# Designing a minibinder for a bacterial luciferase-like domain

This site on a bacterial luciferase-like domain-containing protein posed a problem of mixed chemistry: methionines, leucines and aromatic rings lay among charged side chains and exposed backbone. A 77-residue helical minibinder had to cover the greasy patches without stranding polar groups. All structures and binding effects here came from computer prediction, not laboratory measurement.

Target sequence: MRMQVYAFDLMPWPHLAEPSYYPDSNRLYDPALGRQVYDEHFRQMELYEELGYDAICINEHHAKPYGLMPSPNLVAAVLTQRTKKIKIGIFGNLPALHAHPVRLAEEVAMLDVMSGGRVISGFVRGVPQEFLAYSLPLADARPRMTEAWDLVVKAWTEREPFAWRGKYFSYERVSIWPRPLQQPHPPILLPADSDEGLEIAASRRVPTGSAYRSVGRVRAVFDRYRELARKHGWTPGPEHCHLVRHVYVGETNARAREEAEPHLDYFWQKLLSYHRGSMALMGQSPPARPARVERAEDLPLYEFDFDLCQKEGLSIVGDPDYVVREIQAQTRALGVGVLVGLFQFGSMPHALAVKNIRLFGEKVLPVLRRG

Starting binder: SRYDFFLDMLKKAKSPREALAVLMAAAFYFFMFDDFDPGSDSQKDVRKLFKEALDQFSGSDSDDMRLIRRQYRLMFG

Backbone model:
């Protein structure tokens, strides 16, 4: 089976001295270094197209250094003009955070036209910090998202002005210009791991995705998704299941680990471990790692463990042969047709990211295409 | 348990600022790695952590304490 490979870029801030916490200060953010991050990442994004990757994927994050990406649609607009053929995946917008879902509909429609029909539109619930940063109720996250989703789709497809009288949004007259290029609209997906989120993806017949979980946990997610889809009268194919993994290719397994491990550590211990940032704020040391960690997902609470992440399949780090075999093993076991790779992650410097992207594109990607 | 992990951290917080950081870390962790749908055990656990912080700092009128009260309402309504 031919695998599609998307490249996911979180645009992380790579210069944290201490683990992040919420609400974190931005006083150590340097605007010149921030500009350099954007410049380097756009060059990496162009490189994905040059090497034949299937999509560039970006997402929406707020109020934290996890990603310098509060508007993925602004980054996508740049990509429409810097690329010619690669798909542009917005994985995702947070429709519930938008005061005006009609504006979201307008932006994505423009991006779809400007790109020549290359947009993939993701809708996601968002993380608790982002709702609180926008002073929005977390309890309303899912129903706001689904109402906004319905309004956006109607705005994209309706050919006459219409009124909208929703629980969360009201408009006297909606009529967007332009409409999307793709018909009836850009493809929509919903990455979800929870039962309610999987129910929405299944009932709306859209692809889903899973990240940062062991192979066993991802299997449970996709098995549940397939069960729910069958109850709604359809059967998902491999193209409906997206697997997100950190991926690093080096010349040897030992070199790949040496080069990647510090930047995986930064991702888990500085960017994603808000409890560690809270401990640092309180002048506390993190707890000692227990002798046995029951789930790979619990590693962020303790200490980063490269070997456990590899063993449980959260990261795929090795020489080209190892990376091919591991990707094929996971995707076959899970029934996945789309790998969403994090190739630029953590504190990874530009030169190392370029090396990884090139080596994967030259030595791994052609093999995955054959079969 | 994850709840006990965050409760132990919260009991060490010396200010509403520190408590808020712990609460937001807990909410994030349960969201990312557990089922965080309405009515889930994870949401109930985070709600209990918020209530613990509200009790622990009930005499405070700081900006961070007002934020904890507001965020409790925003999350659990």
């Amino acid at each position: 089976m031919r695998m599609q490979v998307y490249a996911f870029d979180l645009m992380p801030w790579p210069h944290l001295a201490e683990p992040s916490y919420y609400p974190d200060s931005n006083r150590l953010y340097d605007p010149a270094l921030g500009r350099q991050v954007y410049d380097e990442h756009f060059r990496q994004m162009e490189l994905y197209e040059e090497l034949g990757y299937d999509a560039i994927c970006i997402n929406e994050h707020h109020a934290k250094p996890y990603g310098l990406m509060p508007s993925p649609n602004l980054v996508a607009a740049v990509l429409t003009q810097r690329t010619k053929k690669i798909k542009i995946g917005i994985f995702g917008n947070l429709p519930a955070l938008h005061a005006h879902p009609v504006r979201l509909a307008e932006e994505v429609a423009m991006l779809d036209v400007m790109s020549g029909g290359r947009v993939i539109s993701g809708f996601v619930r968002g993380v608790p910090q982002e709702f609180l940063a926008y002073s929005l109720p977390l309890a309303d996250a899912r129903p706001r998202m689904t109402e906004a989703w319905d309004l956006v789709v109607k705005a994209w497809t309706e050919r006459e002005p219409f009124a909208w009288r929703g629980k969360y949004f009201s408009y006297e007259r909606v009529s967007i210009w332009p409409r999307p290029l793709q018909q009836p609209h850009p493809p929509i997906l919903l990455p979800a791991d929870s039962d309610e989120g999987l129910e929405i993806a299944a009932s709306r017949r859209v692809p889903t995705g899973s990240a940062y979980r062991s192979v066993g946990r991802v299997r449970a997610v996709f098995d549940r998704y397939r069960e729910l889809a069958r109850k709604h009268g359809w059967t998902p194919g491999p193209e409906h299941c997206h697997l997100v993994r950190h991926v690093y290719v080096g010349e040897t397994n030992a070199r790949a680990r040496e080069e990647a491990e510090p930047h995986l550590d930064y991702f888990w211990q500085k960017l994603l471990s808000y409890h560690r940032g809270s401990m640092a704020l309180m002048g506390q040391s993190p707890p000692a790692r227990p002798a046995r960690v029951e789930r790979a997902e619990d590693l962020p609470l303790y200490e980063f463990d490269f070997d456990l992440c590899q063993k449980e399949g959260l990261s795929i780090v090795g020489d080209p042969d190892y990376v091919v075999r591991e990707i094929q093993a996971q995707t076959r076991a899970l029934g996945v047709g789309v790998l969403v790779g994090l190739f630029q992650f953590g504190s990874m410097p530009h030169a190392l990211a370029v090396k990884n992207i090139r080596l994967f594109g030259e030595k791994v990607l052609p093999v995955l295409r054959r079969g | 348990s994850r709840y006990d992990f965050f409760l132990d951290m919260l009991k060490k917080a010396k200010s509403p600022r520190e408590a808020l950081a712990v609460l937001m870390a807990a909410a994030f962790y349960f969201f990312m790695f557990d089922d965080f749908d309405p009515g889930s055990d994870s949401q109930k656990d985070v709600r209990k952590l918020f209530k613990e912080a509200l009790d622990q700092f009930s005499g405070s009128d700081s900006d961070d304490m007002r934020l904890i009260r507001r965020q409790y309402r925003l999350m659990f309504g």

Each round altered the incumbent, the best design up to then. Replaced residues belong to the binder, and their contact partners to the target.

## Round 1

Met9Lys/Leu74Tyr changed a methionine lying against target His275 and Met279, and a leucine touching Leu132, Pro137 and the Leu138 backbone. The calculation showed no real preference, so the incumbent stayed. Lys9 retained only Met279 and Tyr74 only Pro137; new contacts from binder Arg17 and Met24 may have compensated.

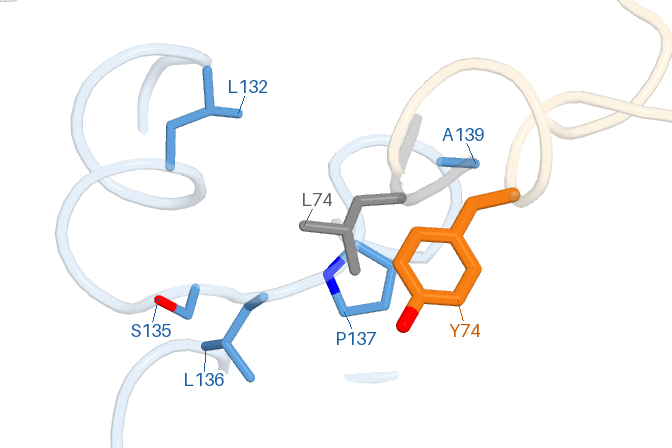
Leu74Tyr near target Leu132 and Pro137, with the old side chain gray, the new one orange and target residues blue. Throughout, dashed lines are the polar contacts of just the one model drawn; the text goes by what most predictions agree on, which may be fewer bonds.

## Round 2

In Lys12Arg/Arg17Tyr/Ala25Val, the basic residues had only grazed the target, while Ala25 sat against Tyr274 and His275. The modelled interface deteriorated. Arg12 engaged Gln284 and Tyr17 met Leu281, but binder Ala21 lost its hydrogen bond to Ser278, and binder Asp37 its salt bridge to Arg125. Valine gained no partners and perhaps crowded the helix.

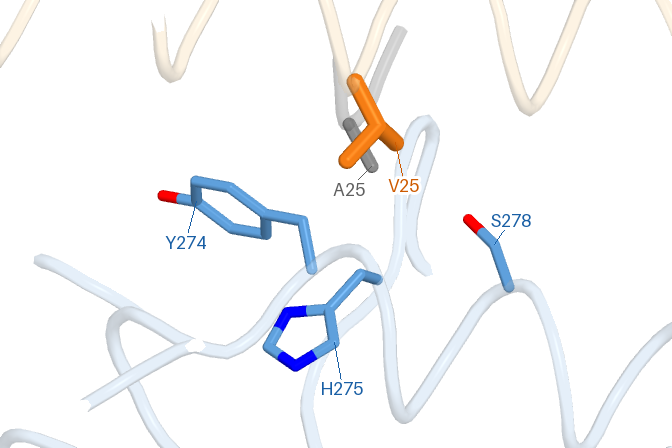
Ala25Val beside target Tyr274, His275 and Ser278.

## Round 3

Glu18Arg/Leu20Ala/Met32Glu altered residues resting on target Leu281 and Met282, on Pro23, and on Tyr212, respectively. The combination was predicted to diminish binding. Arg18 kept its neighbors, but Ala20 had no steady contact and Glu32 held only an existing backbone hydrogen bond to Arg213. Lost nonpolar packing was the likely cost.

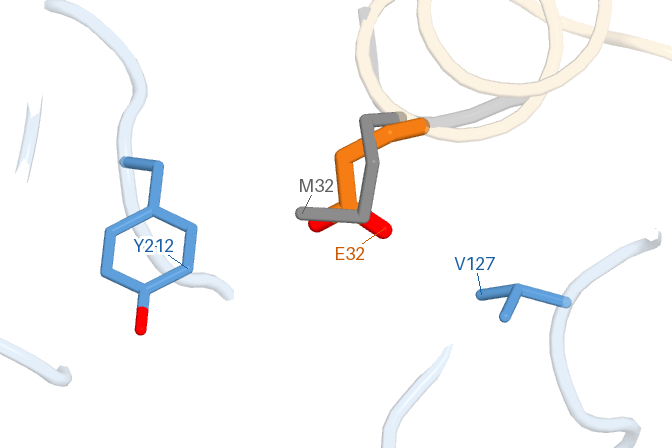
Met32Glu with target Val127 and Tyr212.

## Round 4

Before Leu20His/Tyr29Phe/Gln71Ser, Leu20 touched target Pro23, Gln71 touched Leu132, and Tyr29 lay on Leu301 while hydrogen-bonding to Asp298 and the Glu297 backbone. The calculation favored the trio, which became the incumbent. His20 shifted to Tyr22, Ser71 kept Leu132, and Phe29 covered Pro300 and Leu301. Nonpolar packing may have outweighed the lost hydrogen bonds, though no replacement was tested alone.

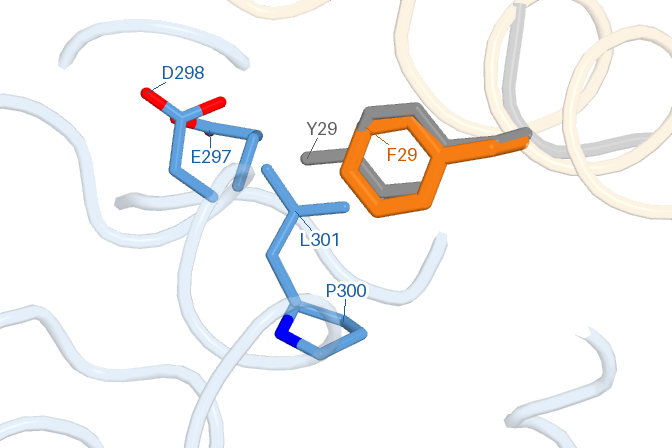
Tyr29Phe among target Glu297, Asp298, Pro300 and Leu301.

## Round 5

Met9Phe/Asp37Glu/Met75Leu exchanged the methionines contacting target His275/Met279 and Leu138, and lengthened an acid bonded to Arg125, Ser194 and the Asp195–Glu196 backbone. This set was disfavored. Phe9 and Leu75 both broadened their packing, and Glu37 added a salt bridge to Arg142. However, its bonds to the target backbone vanished and binder Phe6 left His275, possibly cancelling those gains.

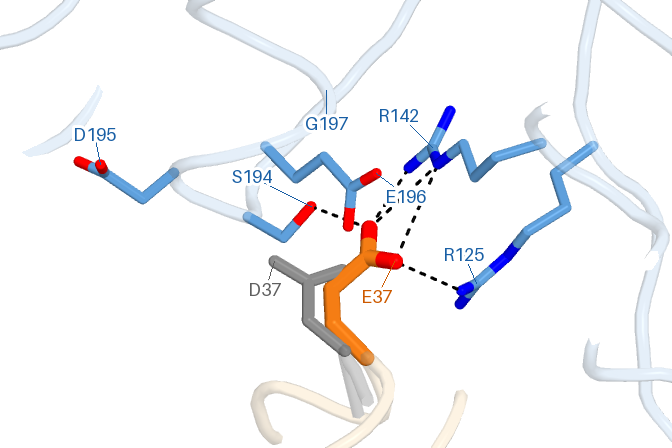
Asp37Glu near target Arg125, Arg142, Ser194 and Glu196.

## Round 6

Phe6Leu/Ala25Phe/Phe31Trp involved Phe6 on target His275 and Leu301, Ala25 on Tyr274 and His275, and Phe31 along the Arg125–Pro128 stretch. The modelled interface deteriorated sharply. Leu6 lost His275, although Phe25 reached Pro300 and Leu301, and Trp31 added Leu138 and a hydrogen bond to the Gly126 backbone. The contacts explained little; the larger rings may have fitted poorly.

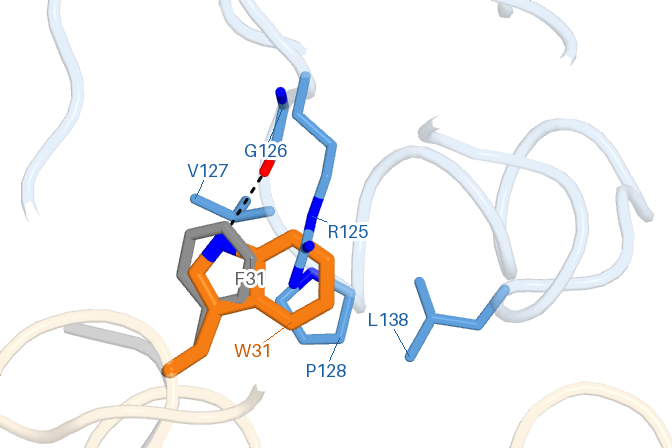
Phe31Trp along target Arg125 to Pro128, with Leu138.

## Round 7

Ala21Val/Phe33Ile/Asp37Arg replaced an alanine backbone-bonded to target Ser278, a ring against Trp268, Glu297 and Pro300, and the acid paired with Arg125. Predicted binding diminished. Val21 gained packing, but Ile33 and Arg37 scarcely reached the target. Losing the ring and placing a positive charge near Arg125 probably both hurt.

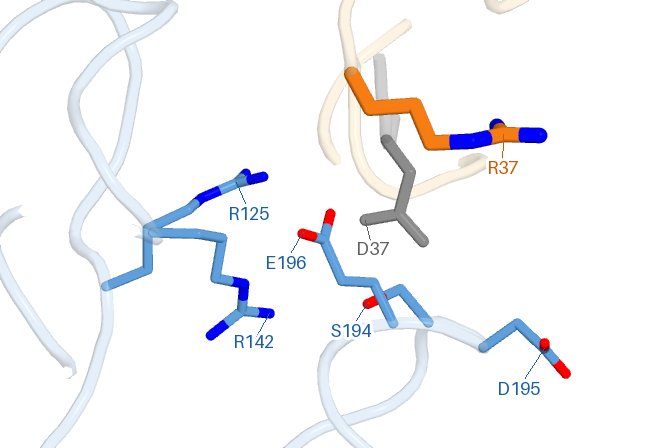
Asp37Arg near target Arg125, Arg142 and Glu196.

## Round 8

Phe5Tyr/Met9Phe/Met75Leu revisited the two methionines and added a hydroxyl to the ring touching target His275, Met279, Pro287 and Leu301. The modelled interface improved, and all three were carried forward. Tyr5 hydrogen-bonded to His275 and the Leu301 backbone, Phe9 extended to Gln284 and Pro287, and Leu75 added Pro128 and Leu132. Since round 5 shared the latter two replacements, the difference lay in gaining Tyr5, keeping Asp37, or both.

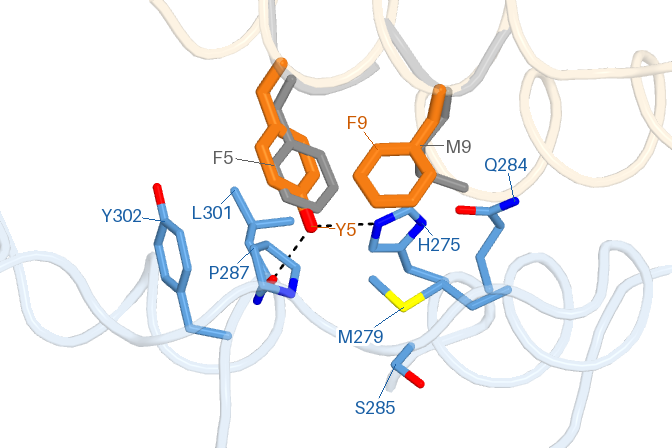
Phe5Tyr and Met9Phe around target His275, Met279, Pro287 and Leu301.

## Round 9

Phe6Ser/Phe28Leu/Leu74Phe took one ring from target His275 and Leu301 and another from Val127, Gln129, Leu272 and Tyr274, while enlarging the leucine on Leu132 and Ser135–Leu138. The calculation strongly disfavored it. Phe74 kept the same partners, but Ser6 offered only a hydrogen bond to His275 and Leu28 touched only Tyr274. Packing surrendered with little polar compensation seemed the likeliest cause.

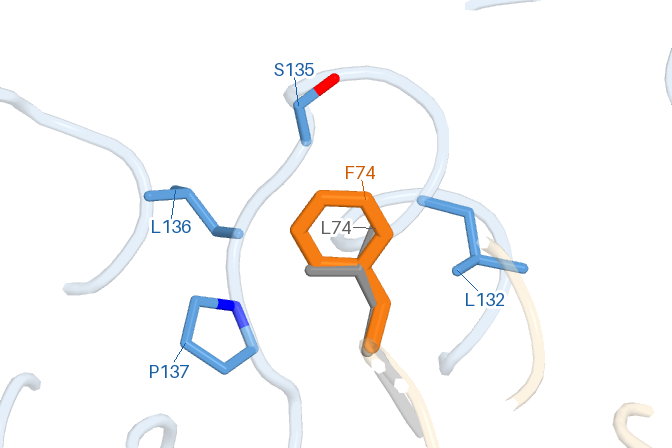
Leu74Phe against target Leu132, Ser135, Leu136 and Pro137.

## Round 10

With Met24His/Phe31Ile/Asp35Lys, the outgoing methionine had contacted target Tyr22, Gln129 and Leu132, the ring Arg125–Pro128, and the aspartate very little. A large drop in binding was predicted. Lys35 formed a salt bridge with Asp195, but His24 lost Gln129 and Ile31 retained only Pro128. The new ion pair apparently could not make up for those losses.

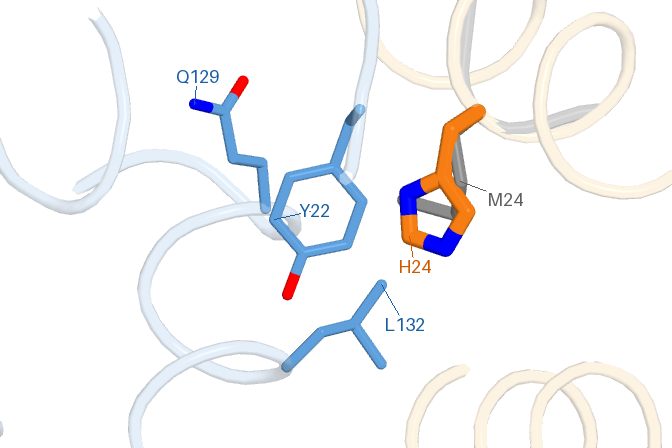
Met24His beside target Tyr22, Gln129 and Leu132.

## Round 11

Phe6Thr/Phe28Trp/Asp35Glu changed the same two rings as round 9, plus the aspartate skimming target Ser194 and Asp195. The result was disfavored by the calculation. Trp28 hydrogen-bonded to the Leu272 backbone, and Glu35 gained Arg142 and bonds around Ser194. Yet Thr6 hardly met His275, and binder Tyr5 lost that residue too, suggesting that the first helix had loosened.

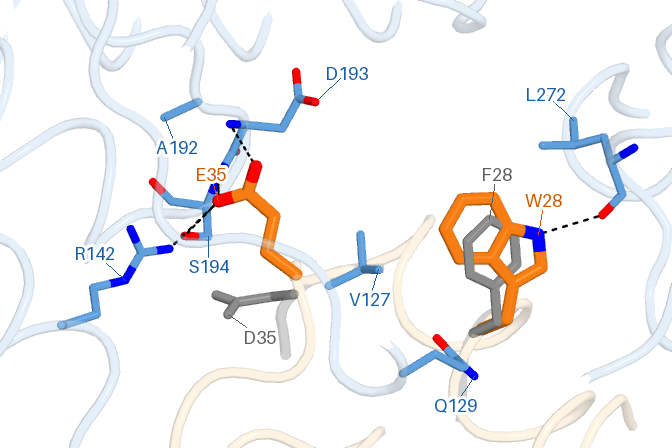
Phe28Trp and Asp35Glu with target Val127, Arg142, Ser194 and Leu272.

## Round 12

Phe28Gln/Phe31Asp put polar groups in place of the rings covering target Leu272, Tyr274, Gln129 and Arg125–Pro128. The pair was predicted to boost binding and became the incumbent. Gln28 hydrogen-bonded to the backbone of Leu272 and Tyr274, while Asp31 formed a salt bridge with Arg125 and still touched Pro128. Compact polar side chains plausibly satisfied these groups better than the hydrophobic or bulky alternatives, although their contributions were not separated.

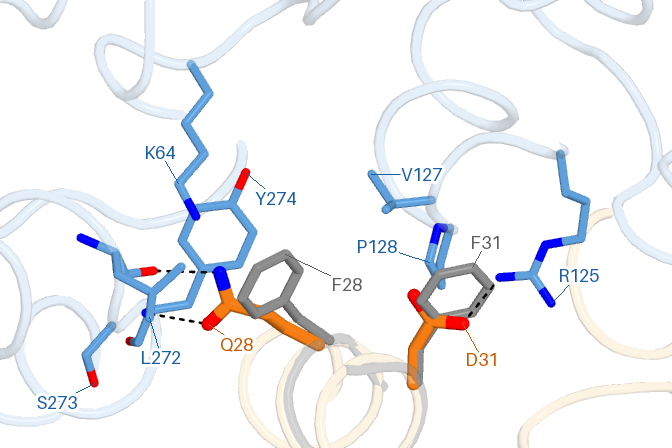
Phe28Gln and Phe31Asp near target Arg125, Pro128, Leu272 and Tyr274.

## Round 13

Asp34Met/Asp37Glu/Leu75Met altered acids paired with target Arg295 and with Arg125 and Arg142, plus the leucine on Pro128, Leu132 and Leu138. Predicted binding was essentially unchanged, and the incumbent remained. Met34 gave up its salt bridge and Met75 kept only Leu132. Glu37 preserved both arginine pairings, which perhaps mattered more.

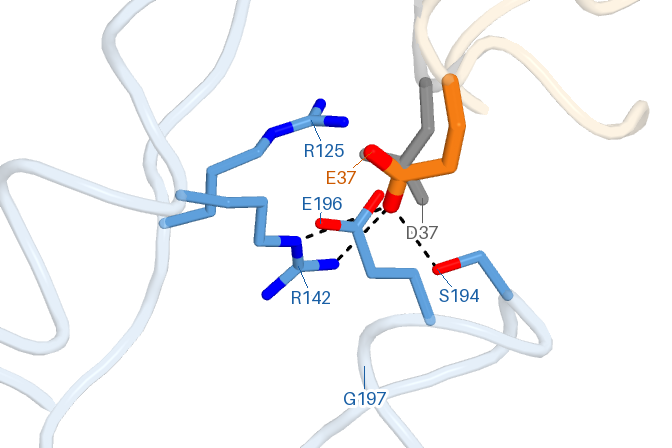
Asp37Glu with target Arg125, Arg142 and Ser194.

## Round 14

Arg2Tyr/Phe29His/Asp37Glu lengthened that acid again, removed an arginine paired with target Asp298 but close to Arg295, and changed the ring on Asp298 and Leu301. The modelled interface held level, so nothing was adopted. Tyr2 hydrogen-bonded to Arg295 and Asp298, His29 kept Leu301, and Glu37 retained its salt bridges. Relief of charge repulsion may have balanced the lost ion pair.

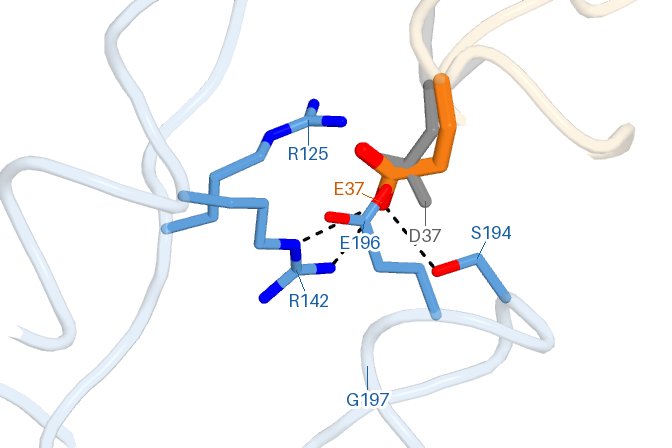
Asp37Glu amid target Arg125, Arg142, Ser194 and Glu196.

## Round 15

Glu18Asp/His20Asn/Leu75Tyr shrank the residues on target Leu281/Met282 and Tyr22, and enlarged the one on Pro128, Leu132 and Leu138. The calculation disfavored these replacements. Asp18 lost Leu281, Asn20 only brushed Tyr22 and Pro23, and Tyr75 found no new partners. The shorter side chains probably lacked the necessary reach.

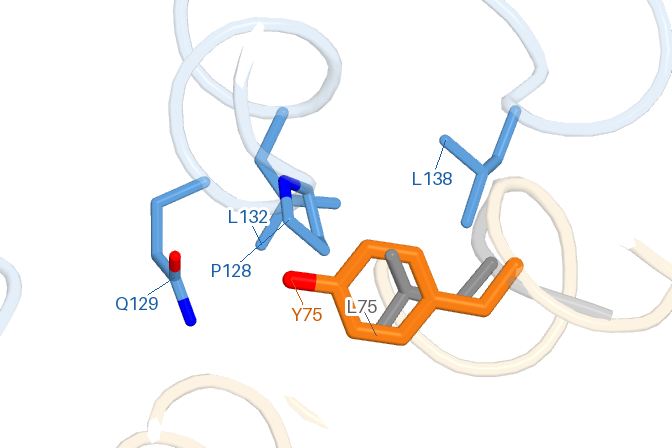
Leu75Tyr against target Pro128, Leu132 and Leu138.

## What the target wanted

The round 12 design, which also carried the replacements from rounds 4 and 8, was best overall. The calculation favored it strongly over the start and modelled its interface with confidence.

Final binder: SRYDYFLDFLKKAKSPREAHAVLMAAAQFFDMFDDFDPGSDSQKDVRKLFKEALDQFSGSDSDDMRLIRRSYRLLFG

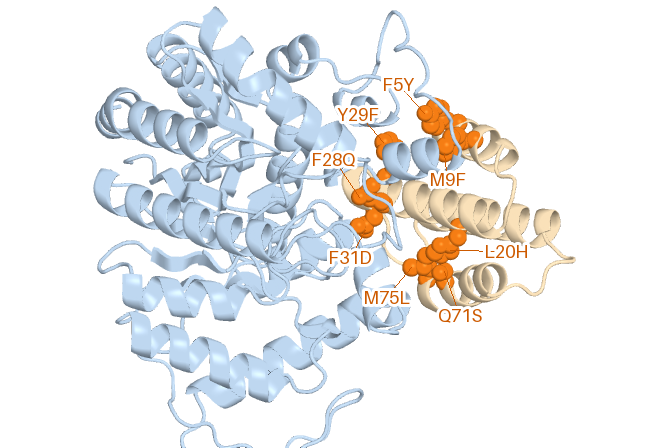
The final complex, with the target pale blue, the binder pale orange and side chains differing from the start as orange spheres.

The predictions favored aromatic binder residues at 5, 6 and 9 around target His275, with Tyr5 adding hydrogen bonds. Binder Phe29 and Phe33 covered the target's Glu297–Leu301 stretch, while binder Met24, Leu74 and Leu75 gathered around target Leu132, and binder Met32 lay on target Tyr212. Polar needs were met by binder Gln28 facing exposed backbone, and by acids at 31 and 37 facing target Arg125; glutamate at 37 appeared tolerable but brought no evident gain.

Disfavored designs shrank binder Phe6, Glu18 or Phe33, enlarged Ala25, put leucine or tryptophan at 28 or isoleucine or tryptophan at 31, or reversed the charge at 37. Because replacements came in groups, these remained tentative warnings. Overall, the predictions favored matching each patch's chemistry over simply adding bulk.